Client: The site on this CheW-like domain-containing protein from a BD1-7 clade bacterium mixes greasy side chains with polar loops and scattered charges. How can a binder cover the greasy part and still satisfy the polar groups around it?

The target is: MSTTSTTVSQNTLLCQIESNILLLPDVSVAEIIDYQPVESDDDMPTWFLGLLDWRELEIPLVSLEALKDNTFFSHSSTLKIIIVNSTSHRDDFAYWGFVAAEAPKMRRLVKDQLTAGELSDSEFVRAVARMDDDTVLIPDLAAIETQIAELIC

The starting 90-residue minibinder is: SIHYLFDEEKKEIKKVIGEEFEDGKFGEIVLKIEYFYEDKDGNFHYKTKDGNEYVASYDDKDSETYKFLKKLQKELSKLRLKTLVDWVLN

Here is the predicted structure of the unmutated complex.
Amino acid sequence: MSTTSTTVSQNTLLCQIESNILLLPDVSVAEIIDYQPVESDDDMPTWFLGLLDWRELEIPLVSLEALKDNTFFSHSSTLKIIIVNSTSHRDDFAYWGFVAAEAPKMRRLVKDQLTAGELSDSEFVRAVARMDDDTVLIPDLAAIETQIAELIC
Amino acid sequence: SIHYLFDEEKKEIKKVIGEEFEDGKFGEIVLKIEYFYEDKDGNFHYKTKDGNEYVASYDDKDSETYKFLKKLQKELSKLRLKTLVDWVLN
């Protein structure tokens, strides 16, 4: 029993980040808030937007598109911040956030709704899936959190 | 006193009341959580399979119950993410 998943379905969030859609379990997300700019530091990588004040904490805020593709973050009036429960490095930060282009969409998924997509060469992507006509990325949260921790700790 | 232990193999919370846990013969009480969620104020709401409902307040975030629910949330996040990956790669 301990090694076999018995999950028949799970609630997930589809998070649009500029040109990519991320797929996350709903339990991975602590809160969704409207975008707020944070104080930037020109000496930091472009994917690290700064520290966000949230629930009396200062937590890392990042652009996952910029981290994955080495591109620049661009503003939009529809931006949201997705607050993630850290899966690792919790002594360094219990939460972190990333910018989504719009409000995430909830999907209840079963196994048959996901098929393998084209492989990704990004170390921050655990898997690529096809879901209907969309390609979605399942992020490697631990790898992302390690990258954040190496930068700010 | 009442202790709550997470069993990673069975994905269950064990409620232990005054019995020898390692012996396992009698008094092992498994209190399965049917669901839980964190609200926007950081409070956890959870319901056990016996139908009781509880709140673990963010004001008591240093309590053992609150810390346990945060740990459970982290472990479920990792498990659910792994399940999504397994669904794709199988």

Consultant: The starting design lays its third helix across the site, with L81, L84, V85, W87 and V88 against a patch that includes the target's L23, P25, L114 and I138. Its first strand reaches the target's R55. All structures and binding effects here come from computation, not measurement.

Client: Taking the best design so far as the parent, would a mutant with K11->L, R80->D and L84->M be a stronger or a weaker candidate?

Consultant: Weaker, the predictions suggest. In the third helix, D80 loses arginine's backbone hydrogen bond with the target's Q10 and its contact with V27. M84 keeps the target's L23 and P25 but trades Q10 and T12 for L24. Position 11 is off the interface. A looser fit around Q10 may be the cost, though no swap is isolated.

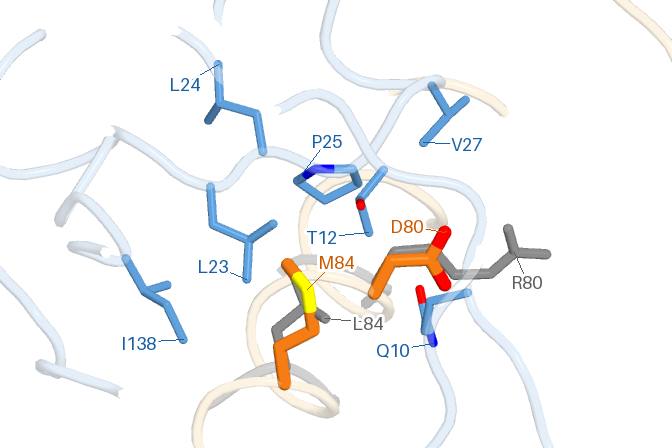
L84->M and R80->D near the target's Q10, L23 and P25, with old side chains gray, new ones orange and target residues blue. Throughout, dashed lines are the polar contacts of just the one model drawn; the text counts only contacts that most of the models share.

Client: Are K11->E and K71->Y likely to make the binder stickier?

Consultant: Yes, it is predicted to be much stickier, and this mutant becomes the parent. Y71, in the third helix, rests against the target's H89, where lysine had no lasting partner. E11, in the first helix, makes no stable contact, but the binder's S1 and H3 now reach the target's D26, and H3 also meets V27. Hydrogen bonds from the binder's K70 and Q73 to the target's N85 disappear. Either swap could be responsible, perhaps indirectly.

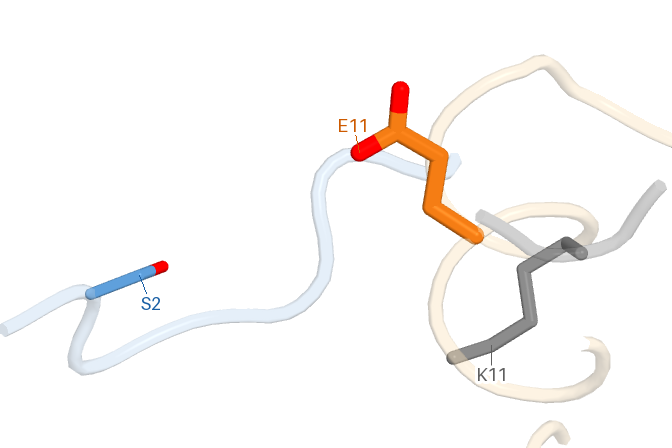
K11->E with the target's S2.

Client: Are H3->A, K70->E and K82->M likely to strengthen binding?

Consultant: No, they probably weaken it greatly. Alanine gives up the H3 contacts with the target's D26 and V27, and S1 loses its bond to D26. In the third helix, E70 keeps a hydrogen bond to the target's Y95 and adds one with N85, while M82 only grazes R126. The lost N-terminal contacts or the charge reversal at 70 could plausibly explain the drop.

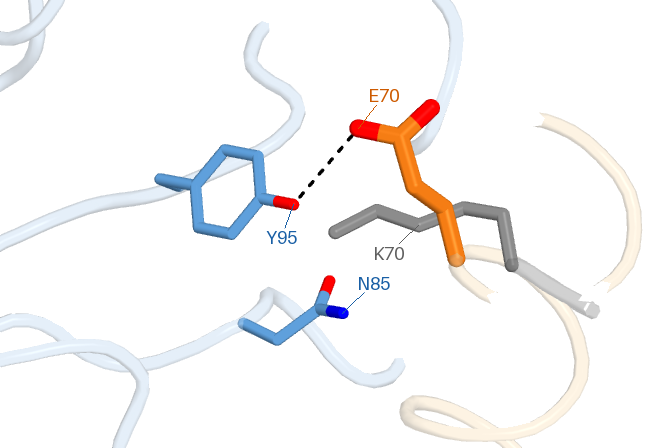
K70->E beside the target's N85 and Y95.

Client: Does a mutant with K40->S, E75->R and K78->R outperform the parent?

Consultant: No, they are predicted to perform alike, so the parent stays. In the third helix, R75 loses glutamate's hydrogen bond to the target's H89, while R78 gains bonds to H89 and the T87 backbone. Loop residue S40 loses a backbone bond with the target's R55. Gains and losses may cancel.

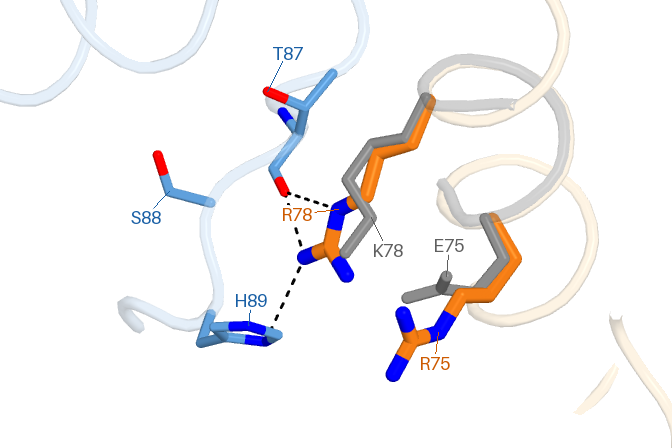
K78->R and E75->R near the target's T87, S88 and H89.

Client: Is it true that F6->K, K25->E and Y71->E would leave binding unaffected?

Consultant: Yes, essentially unaffected in the model. Loop residue 6 exchanges a contact with the target's T7 for a hydrogen bond to the S9 backbone. E71 leaves the target's H89 and only brushes R90, and position 25 is off the interface. The tyrosine contact looks dispensable, unless another swap compensates. None is kept.

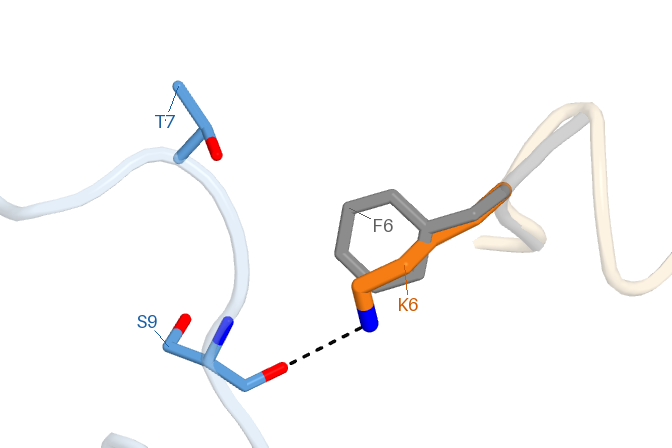
F6->K near the target's T7 and S9.

Client: Would F6->K with G18->D and F44->L make a stronger or a weaker candidate?

Consultant: Stronger, by prediction, and this is the new parent. K6 again bonds to the target's S9 backbone and now also lies against V8. The binder's Y58 gains contact and a hydrogen bond with the target's R55, while S1 lets go of D26. Neither D18 in the first helix nor L44 in the second strand holds the target. Since F6->K brought no net gain before, they may help by adjusting the fold.

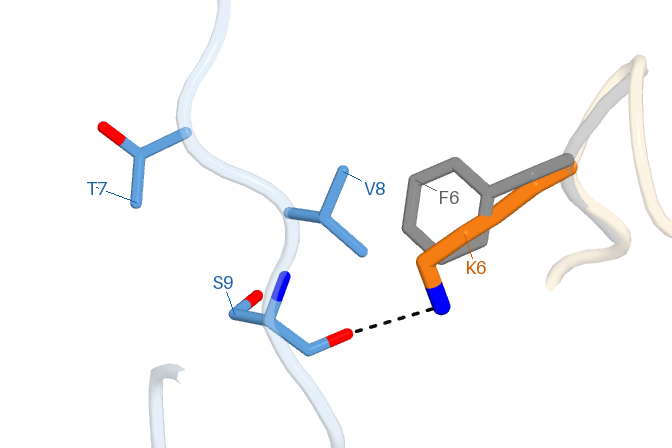
F6->K with the target's T7, V8 and S9.

Client: Are R80->Q, L81->T and K82->N likely to make it stickier?

Consultant: No, predicted binding is about unchanged. Q80 still touches the target's Q10 and P25 but loses the backbone bond. The smaller, polar T81 gives up leucine's close fit against the target's P25, I138 and L141. New contacts, including a hydrogen bond from N82 to the target's R126, may offset that.

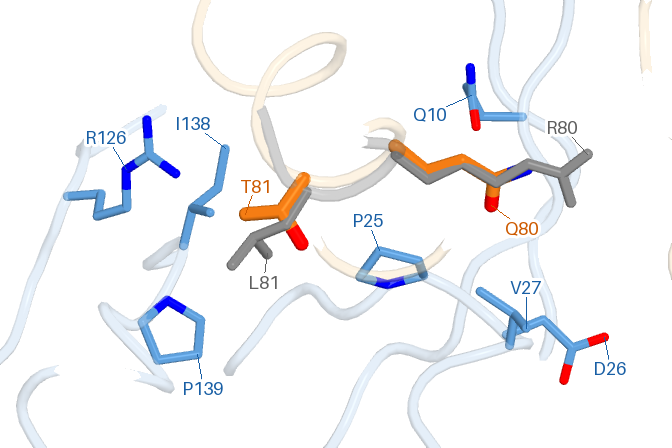
L81->T and R80->Q near the target's Q10, P25 and I138.

Client: Are D41->Q and K82->R likely to strengthen binding?

Consultant: No, probably neutral. Loop position 41 only skims the target's R55, and position 82 only skims R126, both before and after. Such marginal contacts presumably leave little to gain or lose.

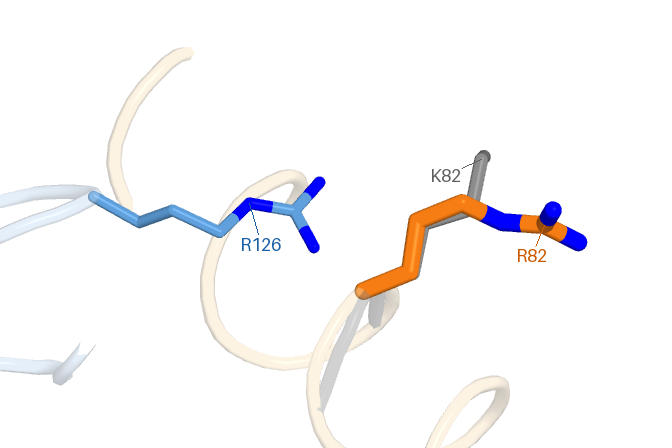
K82->R beside the target's R126.

Client: Does a mutant with Q73->E and K74->V outperform the parent?

Consultant: No, the two come out alike in the predictions. E73 sits against the target's N85 as glutamine did. Valine cannot make lysine's hydrogen bonds to the target's S86 and S88 backbone, but it touches T87 and H89. Nonpolar contact may stand in for those bonds.

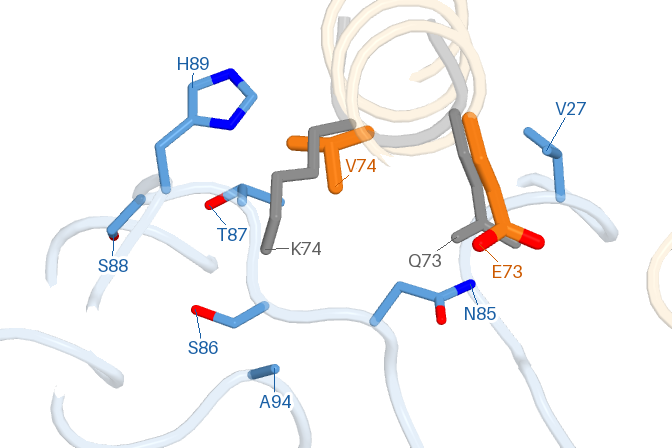
K74->V and Q73->E along the target's N85 to H89.

Client: Is it true that D41->E and K82->E would leave binding unaffected?

Consultant: Yes, no real change is expected. E82 forms a salt bridge with the target's R126, which lysine only grazed, while E41 stays at the fringe of R55. The binder's V85 loses the target's A127. A salt bridge at the rim competes with water, which may be why it buys so little.

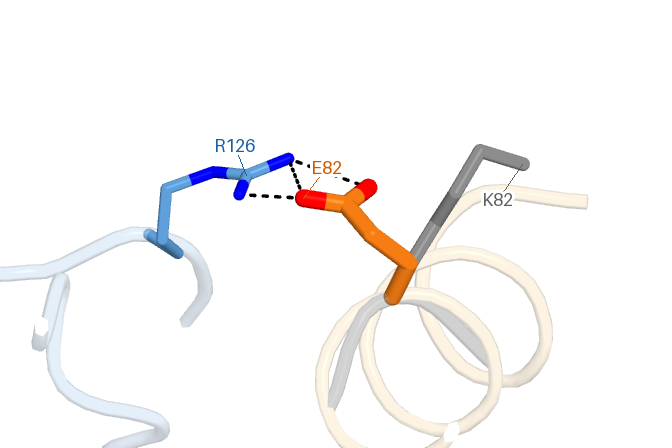
K82->E beside the target's R126.

Client: Would K82->G with N90->M be a stronger or a weaker candidate?

Consultant: Neither; it seems equivalent in the model. Position 82 remains marginal to the target's R126 even without a side chain, and the C-terminal M90 brushes the target's K111 as lightly as asparagine did. Neither position appears to bear much load.

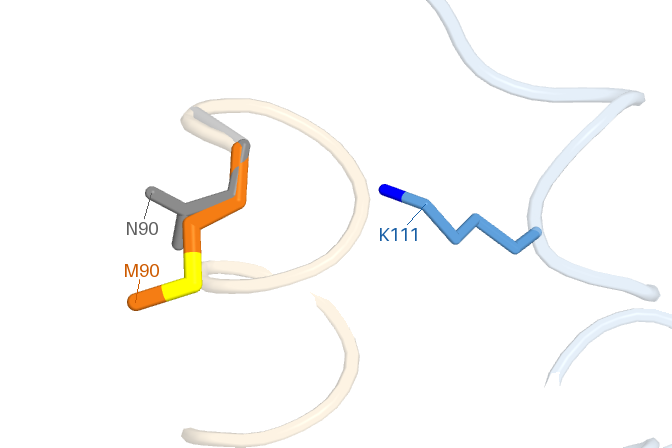
N90->M near the target's K111.

Client: Are Q73->H and L84->F likely to make the binder stickier?

Consultant: No, it is expected to be less sticky. F84 keeps leucine's partners on the target, Q10, T12, L23 and P25, and adds L114 and I138. But the binder's L81 loses I138, and R80 exchanges its backbone bond with Q10 for another hydrogen bond to it. H73 moves from the target's N85 to V27. The bulky ring may displace its neighbours, although H73 could share the blame.

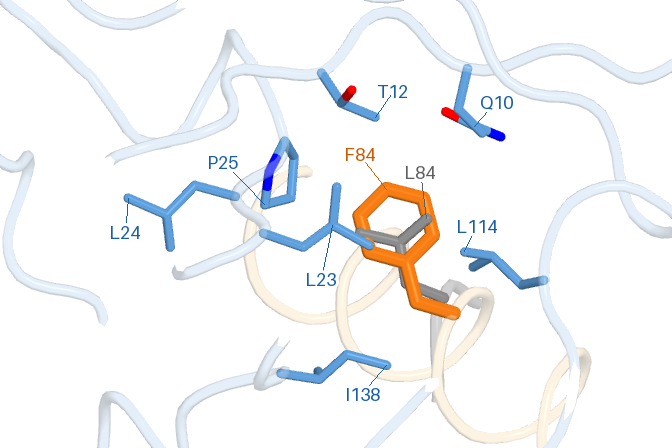
L84->F among the target's T12, L23, P25, L114 and I138.

Client: Are E38->Q and W87->N likely to strengthen binding?

Consultant: No, the predicted effect is neutral. In the first strand, Q38 loses the salt bridge to the target's R55 but keeps a hydrogen bond to Y95. Tryptophan spans the target's V8 to Q10, L109 to K111 and L114, whereas N87 reaches only K111. The contacts do not explain why so large a loss is tolerated.

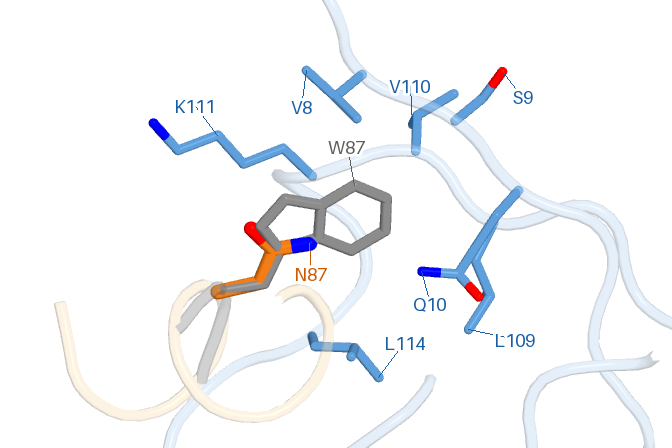
W87->N near the target's V8, L109, K111 and L114.

Client: Does a mutant with Y71->P and K74->V outperform the parent?

Consultant: No, their computed binding is similar. P71 leaves the target's H89, and V74 trades hydrogen bonds to the target's loop backbone for contact with T87 and R90. Proline usually strains a helix, yet no net penalty shows. This stretch of the target seems to accept varied partners.

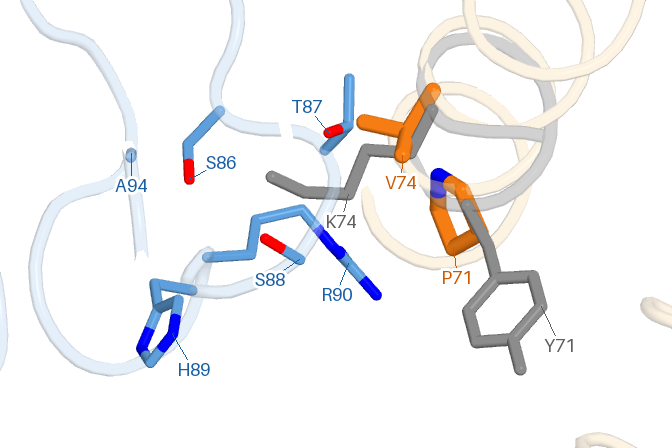
K74->V and Y71->P near the target's T87, H89 and R90.

Client: Is it true that S1->N and E38->Q would leave binding unaffected?

Consultant: Yes, essentially unaffected, by prediction. N1 is as marginal to the target's D26 as serine was, and also grazes M106. Q38 again keeps the target's Y95 and loses R55, which suggests that the salt bridge is dispensable.

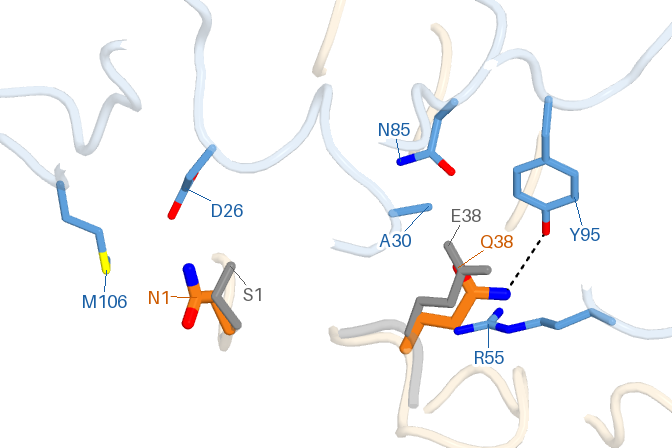
E38->Q and S1->N with the target's D26, R55 and Y95.

Client: Which design is best overall?

Consultant: The parent carrying F6->K, K11->E, G18->D, F44->L and K71->Y. It is predicted to bind far better than the start, with a confidently modelled interface.

Its sequence is: SIHYLKDEEKEEIKKVIDEEFEDGKFGEIVLKIEYFYEDKDGNLHYKTKDGNEYVASYDDKDSETYKFLKYLQKELSKLRLKTLVDWVLN

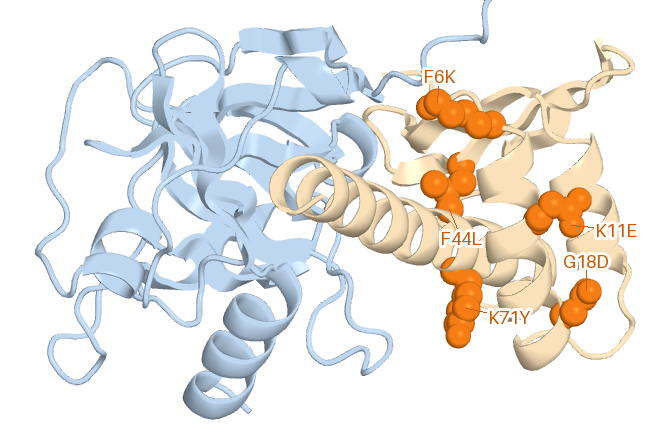
The whole final complex, with the target pale blue, the binder pale orange and side chains that differ from the start as orange spheres.

Client: So what does this target want from a binder?

Consultant: The predictions favor a helix laying nonpolar side chains, at 81, 84, 85, 87 and 88, on the patch around the target's L23, P25, L114 and I138. Leucine looks safest at 84, since methionine and phenylalanine each appear in weaker mutants, whereas smaller polar residues at 81 and 87 are tolerated in the combinations tried.

Around that patch, they favor H3 against the target's D26 and V27, K6 by V8 and S9, and hydrogen-bonding side chains at 38 and 70 facing Y95. Keep E11, D18 and L44 too, since they arrive with the gains despite making no lasting contact.

Be wary of alanine at 3, acids at 70 or 80, and extra bulk at 84, though each is tested only alongside other swaps. Positions 41, 71, 74 and 82 look permissive, and neither adding a salt bridge to the target's R126 nor removing one from R55 noticeably shifts predicted binding.